# Fitting a nanobody to an acidic site on a phosphodiester glycosidase domain

This site poses a mixed chemical problem: hydrophobic and aromatic side chains sit on strands, bordered by loops rich in aspartate. A binder has to cover the nonpolar surface while accommodating carboxylates, which are costly to take out of water. The target is a phosphodiester glycosidase domain-containing protein from Catenulisporales. All structures and binding effects here are computed, not measured, and may be mistaken.

Target sequence: MTNTGTGWRLSDADDAGVGYDGEQARRLIGSRFAWATAETWFAADDGRRLGVVTNGARAMVILVNGDDDPGEHLAAFGAEGESCGYILANGQSDTYADRDTVPLDTAGRAVAHLIDHGTWPDDVGVIADRGDPT

Starting nanobody: QVQLQESGGGLVQAGGSLRLSCAASGTTSNIKRMGWYRQAPGKEREFVAAIILGSLLTYADSVKGRFTISRDNAKNTVYLQMNSLKPEDTAVYYCAVNTGFSGSGGEYDYWGQGTQVTVSS

Modelled complex:
């Protein structure tokens, strides 16, 4: 059943246009195959885009609010080093600093919270790539 | 730690096509976003297109349907295919990237030198 009036839909090539709530998004992110693309994008009715790339243990999580918006991403302040195995939609395997990613369970919870409540949870790190006006 | 080299600019007649390239070198494994901007004489620099991660493509309204951004990760290169060019597309085109996540203060971390595109009628 397609959802009418919800804020968020899956926008990747495999299941475009399907509406997702937070729990559904968390389950999708947690179940991505290691040998398939792990890059997932959701689009909100208000033009926001939410992207997740996982390597099975950690995730890069990005929220973009417009076409020329640098966006923001989840962070694990204090984490050192980097991890590889992030498979992008084009098949590229990327490496990211661990400080710029979060554990996969954290990513799933934060994504679900954003979808359901419109905000990140208070206990996750966020770096605003445009700068924080506060 | 990232150096960007644009190429592919030149003179072309209206209705024509050009492909710009931006080759990235250095520590490229953590590039999150790559984009194209342009600046015409006497005007502010404006957004053209960006690719975020592997598959989120965004475009300025003025170029949607005419320009396509793409990335070849094996060559660490991003492209801007420009079709149906108009005189108002005349500008210096700059490639820009965000890497890592330090020092990002709302601007792209690294910029290329620019490549001139001139569209004559």
């Amino acid at each position: 059943m397609t959802n009418t009036g919800t804020g968020w839909r899956l926008s990747d090539a495999d299941d475009a246009g399907v509406g997702y709530d937070g729990e559904q998004a968390r389950r999708l992110i947690g179940s991505r195959f290691a040998w398939a693309t792990a890059e997932t994008w959701f689009a909100a009715d208000d033009g926001r885009r939410l992207g997740v790339v996982t390597n099975g243990a950690r995730a890069m999580v990005i929220l973009v609010n417009g076409d020329d918006d640098p966006g923001e991403h989840l962070a694990a302040f204090g984490a050192e080093g980097e991890s590889c195995g992030y498979i992008l939609a084009n098949g590229q395997s990327d490496t990211y600093a661990d400080r710029d990613t979060v554990p996969l369970d954290t990513a799933g919870r934060a994504v679900a919270h954003l979808i359901d409540h419109g905000t990140w949870p208070d206990d996750v790190g966020v770096i605003a790539d445009r700068g924080d006006p506060t | 730690q990232v150096q960007l080299q644009e190429s592919g600019g030149g003179l072309v007649q209206a209705g024509g096509s050009l492909r710009l390239s931006c080759a990235a070198s250095g520590t490229t494994s953590n590039i999150k976003r790559m984009g194209w901007y342009r600046q015409a004489p006497g005007k502010e620099r404006e957004f053209v297109a960006a690719i975020i991660l592997g598959s989120l493509l965004t475009y300025a309204d003025s170029v949607k349907g005419r320009f396509t951004i793409s990335r070849d990760n094996a060559k660490n290169t991003v492209y801007l295919q420009m079709n149906s060019l108009k005189p108002e597309d005349t500008a210096v085109y700059y490639c820009a990237v965000n890497t890592g996540f330090s020092g990002s203060g709302g601007e792209y971390d690294y910029w290329g030198q620019g490549t001139q595109v001139t569209v004559s009628s």

Numbering is sequential along each chain, not by an antibody scheme. Initially, the binder's CDR2 residues I52, L53 and L56 gather around target W41, while binder G54 and S55 hydrogen-bond to target E39. Binder K32 forms a salt bridge with target D129. Each variant is built on and compared with the current lead, the best design so far.

## S55L

With S55L, the binder's predicted affinity holds steady. This CDR2 serine hydrogen-bonds through its side chain to target E39 and W41. Leucine gives up those bonds but keeps the backbone bond to E39 and lies against target D12, E39, W41 and A89. The added packing may offset the lost hydroxyl. The starting design remains the lead.

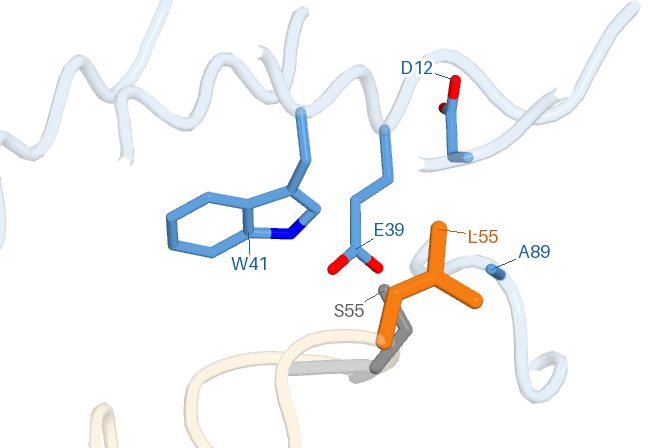
S55L beside target D12, E39, W41 and A89, with the old side chain gray, the new one orange and target residues blue. Only one of the repeated predictions is pictured each time, with dashes for its possible hydrogen bonds; the description keeps to bonds found in a majority of the models.

## S55I+G106N

S55I+G106N is predicted to be highly detrimental to binding, and is dropped. Isoleucine removes the hydroxyl that bonds to target E39 and W41, while asparagine replaces a CDR3 glycine that only grazes target R130 and G131. No reliable bound structure emerges, so contacts cannot apportion the blame.

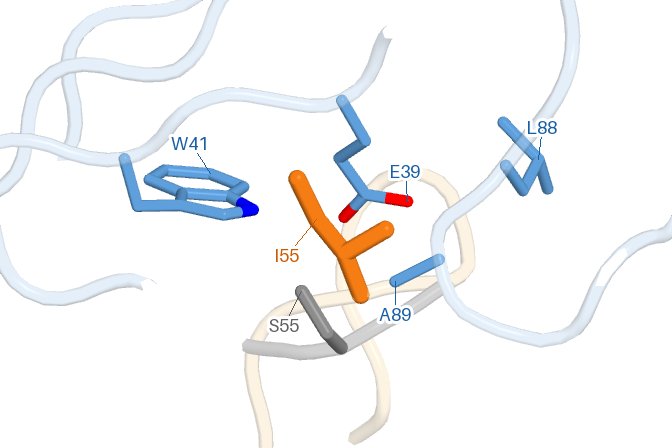
S55I, overlaid on the lead's pose, near target E39, W41, L88 and A89.

## R33S+G54A

R33S+G54A produces equivalent predicted binding, leaving the lead unchanged. In CDR1, serine loses the arginine's contact with target P70. In CDR2, alanine keeps the backbone bond to target E39 and adds contact with target L88 and N90. The loss and gain may cancel, or both may be minor.

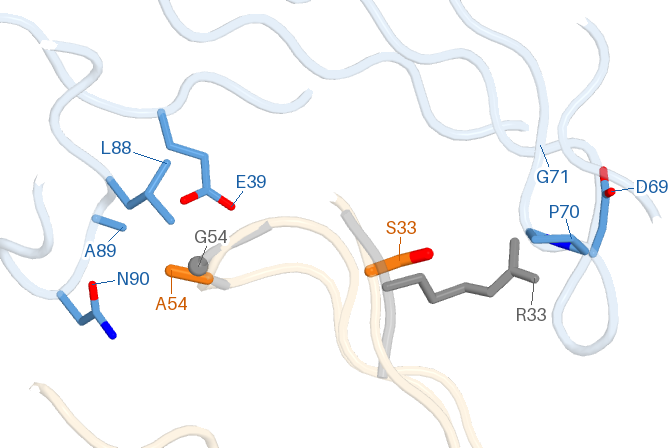
R33S+G54A among target E39, P70, L88 and N90.

## S55I

Consider S55I alone, which greatly worsens predicted binding and is discarded. This swap therefore suffices to explain the result of S55I+G106N. There is no trustworthy pose to inspect, but losing the hydroxyl is an unlikely cause, since leucine lacks it too. Isoleucine branches at the beta carbon, next to the backbone, and may distort the stretch of CDR2 that bonds to target E39.

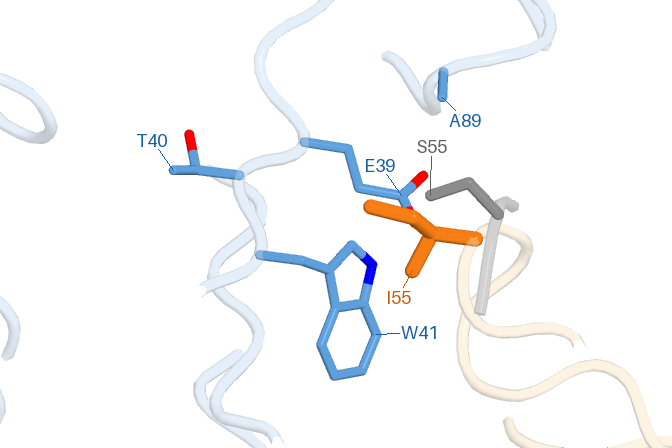
S55I, overlaid on the lead's pose, near target E39, T40, W41 and A89.

## R33Y+G100F

Once R33Y+G100F is made, the modelled interaction is preserved at about the same strength, and the lead stays. Tyrosine rests on target P70, as arginine did. In CDR3, a glycine that merely brushes target D100 becomes a phenylalanine touching target M60, I62, H73 and Y96. That surface suits a ring, and the contacts do not explain why no advantage follows.

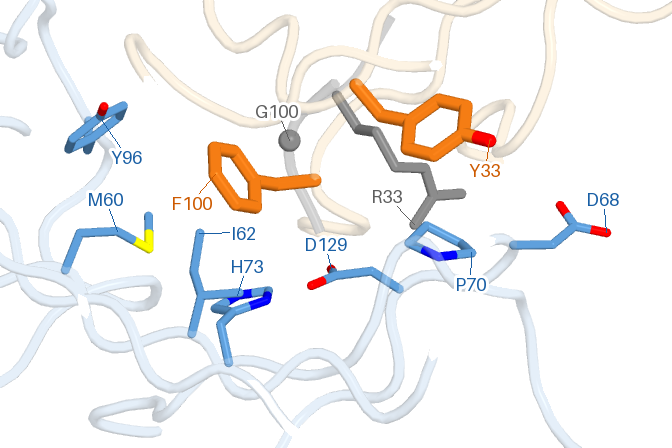
R33Y+G100F with target M60, I62, P70, H73 and Y96.

## S55A+L56Y

S55A+L56Y leaves predicted affinity about level and is not adopted. Alanine loses serine's side-chain bonds but retains the backbone bond to target E39, again suggesting that the hydroxyl is dispensable. Tyrosine meets the same target residues as leucine, W41, R49 and V64, so its extra bulk finds no new partner.

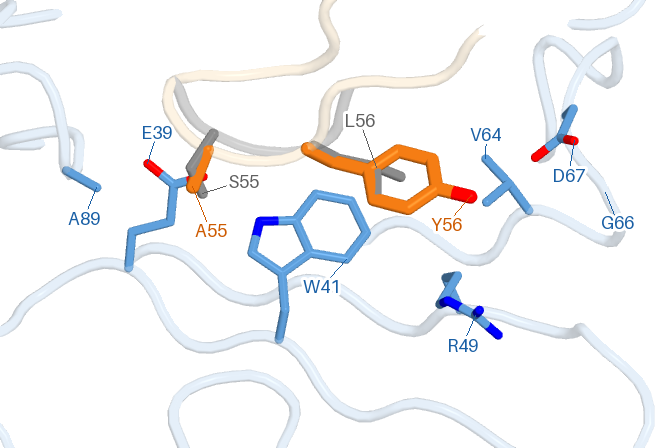
S55A+L56Y beside target E39, W41, R49 and V64.

## L53F+L56V

L53F+L56V is expected to be very damaging to binding, and is set aside. Both leucines flank target W41, with binder L53 also reaching target V53 and I62. The variant has no dependable pose. A rigid ring might fit poorly at 53, or the shorter, beta-branched valine might disturb 56; the pair cannot distinguish these possibilities.

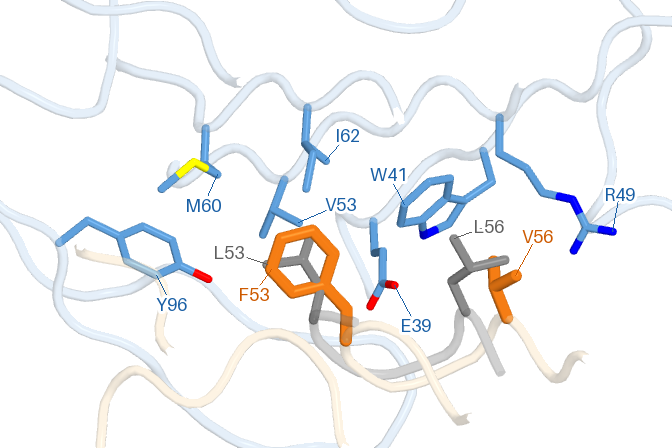
L53F+L56V near target W41, R49, V53 and I62.

## S102W+G105L

S102W+G105L gives computed binding comparable to the lead's and is not kept. In CDR3, a serine with no stable partner becomes a tryptophan against target M60, I62, H73 and D129. Leucine, like the glycine before it, only skims target R130 and G131. As with G100F, a variant that covers more of this hydrophobic patch gains nothing overall.

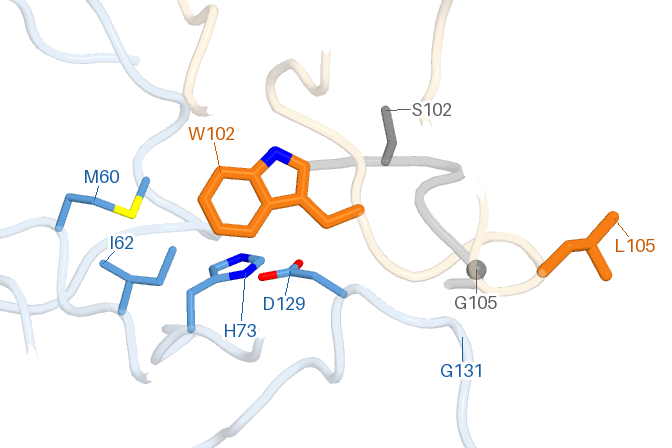
S102W+G105L near target M60, I62, H73, D129 and G131, with the old binder overlaid on the new pose.

## L56F+F101L

Consider L56F+F101L, which leaves predicted binding much as it is, so the lead stands. Phenylalanine at 56 keeps target W41 and R49 but loses V64. In CDR3, shrinking F101 gives up target H73 and most of the contact with target D100. The ring at 101 seems expendable in this background.

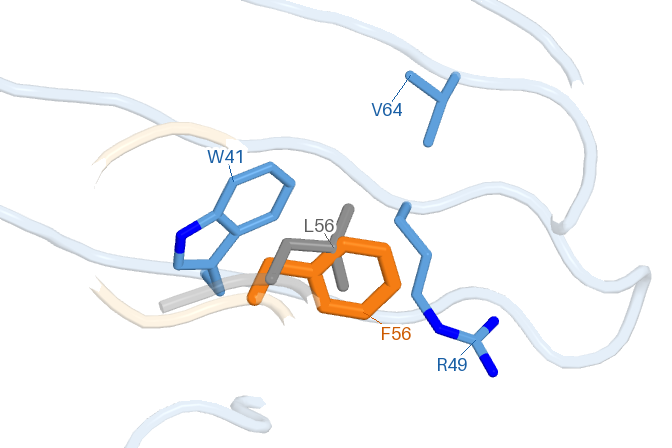
L56F beside target W41, R49 and V64.

## L53Y

Once L53Y is made, the modelled interaction is strengthened, and this variant becomes the current lead. Tyrosine keeps target W41 and I62 and trades target V53 for M60 and L88. Its broad ring plausibly covers this nonpolar surface better. In CDR1, binder N30 gains a hydrogen bond to the target T95 backbone, and the binder I31 backbone bonds to target Q92, although binder S55 loses its bond to target W41. Since a ring fits here, L56V becomes the likelier culprit in L53F+L56V, though that remains an inference.

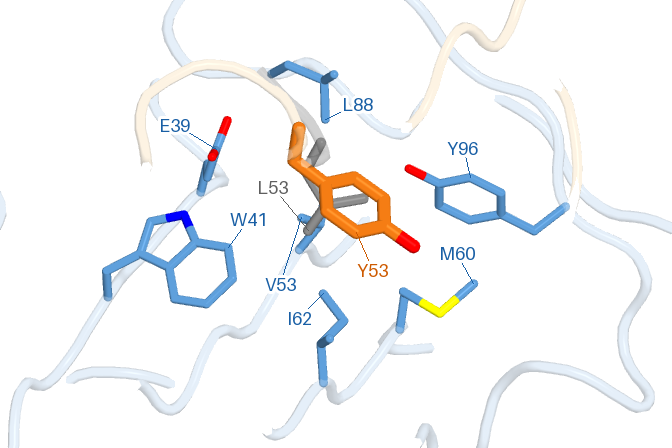
L53Y among target W41, V53, M60, I62 and L88.

## L56I

With L56I, predicted affinity falls, and the L53Y design stays in front. Leucine sits against target W41 and R49, whereas isoleucine ends up beside target M60, H73 and Y96 because the binder adopts a different pose. Variants with tyrosine or phenylalanine here held level, while those with valine or isoleucine declined, so beta-branching may be the difficulty.

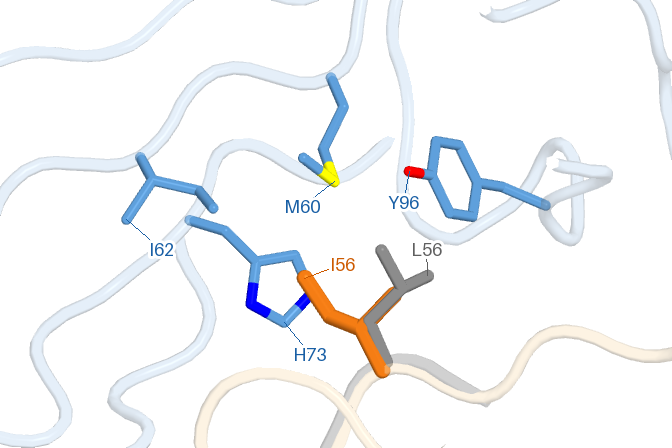
L56I near target M60, I62, H73 and Y96, with the old binder overlaid on the new pose.

## Y53D

Y53D is predicted to be severely detrimental, so tyrosine stays. No convincing complex is found. Aspartate removes the ring from target W41, M60, I62 and L88 and would place a negative charge on nonpolar surface near target E39. Lost packing, desolvation and repulsion could all contribute.

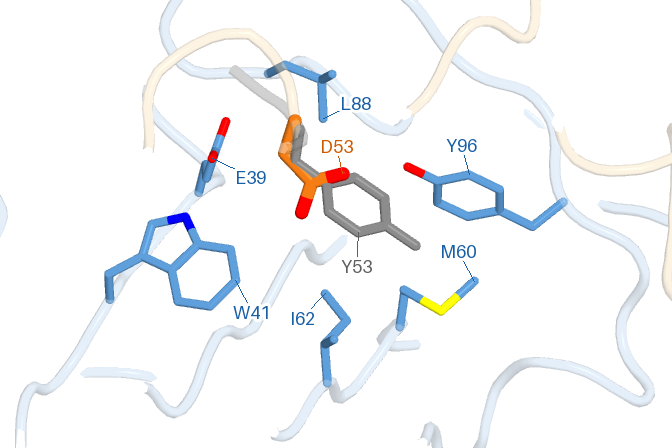
Y53D, overlaid on the lead's pose, among target E39, W41, M60, I62 and L88.

## T28V+T58S

T28V+T58S produces tighter predicted binding, and both swaps join the current lead. CDR1 position 28 has no lasting target contact before or after. In CDR2, serine keeps threonine's hydrogen bond to the target D67 backbone and replaces packing against D67 with a bond to its side chain. Binder S104 also gains a bond to target D100. The contacts point toward T58S, but neither swap is tested alone.

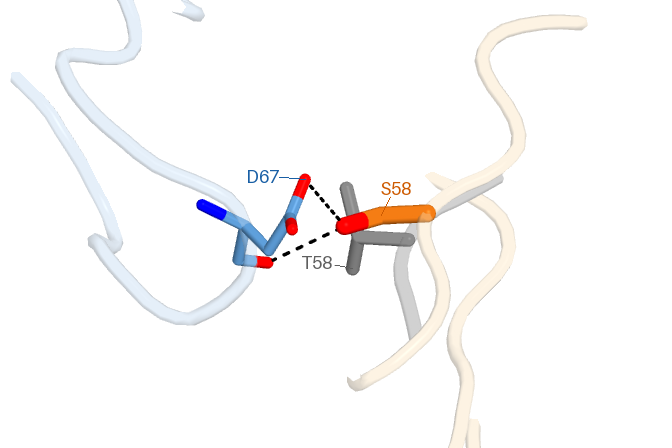
T58S beside target D67.

## S104G+D109W

Consider S104G+D109W, which improves predicted binding and is carried forward. Both positions lie in CDR3. Glycine gives up the bond to target D100, while tryptophan replaces an unengaged aspartate and lies against target G131 and D132, removing a negative charge near an acidic loop. Glycine may let CDR3 settle differently: the backbone of binder F101 now bonds to that of target A97, and the binder G103 backbone to target E82. Binder S58 loses its bond to the target D67 side chain. Credit belongs to the pair.

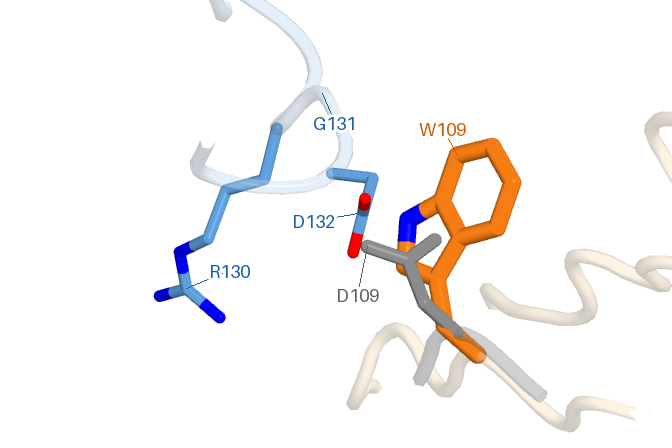
D109W beside target R130, G131 and D132.

## S55L+F101L

Once S55L+F101L is made, the modelled interaction is badly undermined and no reliable pose remains, so the lead is retained. Both swaps appeared in tolerated variants of the starting design. Now, however, binder F101 contacts target M60 as well as H73 and D100, and shares a backbone bond with target A97, so it may matter more. Alternatively, leucine at 55 may fit poorly near binder Y53 and target E39. Tolerance in one background need not transfer to another.

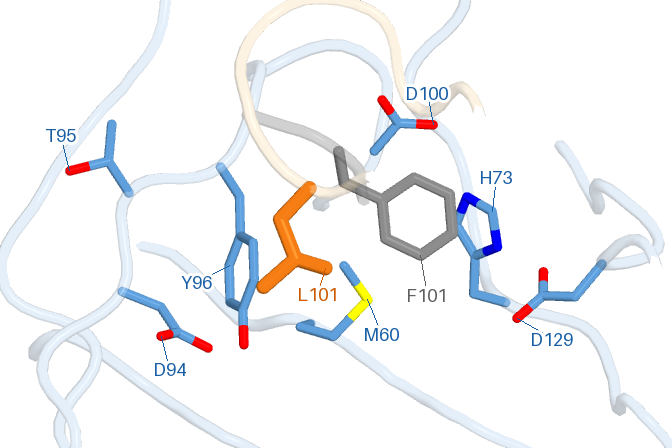
F101L, overlaid on the lead's pose, near target M60, H73, Y96 and D100.

## What this target wants from a binder

The best design carries T28V+L53Y+T58S+S104G+D109W. It is predicted to bind far better than the start, with a confidently modelled interface.

Final nanobody: QVQLQESGGGLVQAGGSLRLSCAASGTVSNIKRMGWYRQAPGKEREFVAAIIYGSLLSYADSVKGRFTISRDNAKNTVYLQMNSLKPEDTAVYYCAVNTGFSGGGGEYWYWGQGTQVTVSS

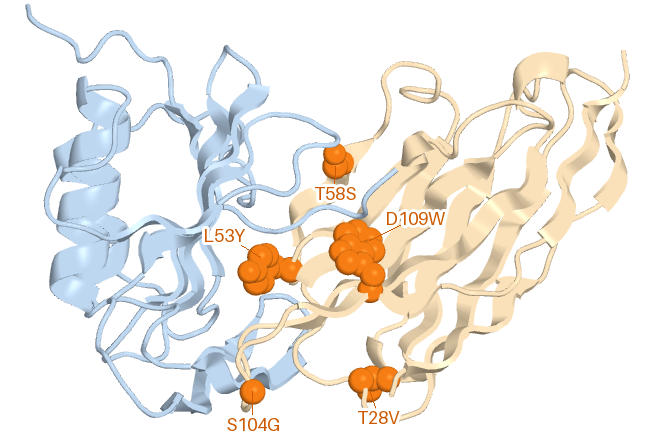
The final complex, with the target pale blue, the binder pale orange and side chains that differ from the start as orange spheres.

The predictions favor a hydrophobic CDR2 contact around target W41. Binder position 53 does best with tyrosine, spanning target W41, M60, I62 and L88. Leucine suits binder position 56, against target W41 and R49, and rings were tolerated there in the starting background. Binder positions 54 and 55 supply backbone bonds to target E39, with glycine and serine the safest choices.

Around this core, the models favor polar partners for the acidic loops: binder K32 for target D129, and binder S58 and K64 for target D67. In CDR3, they support keeping F101 against target M60 and H73, and pairing G104 with W109, whose ring covers target G131 and D132.

The predictions argue against aspartate at binder position 53, beta-branched side chains at 55 and 56, and leucines at both 55 and 101 in the evolved interface. Variants with extra rings at 100 or 102 show no predicted gain, so more contact alone is a poor guide.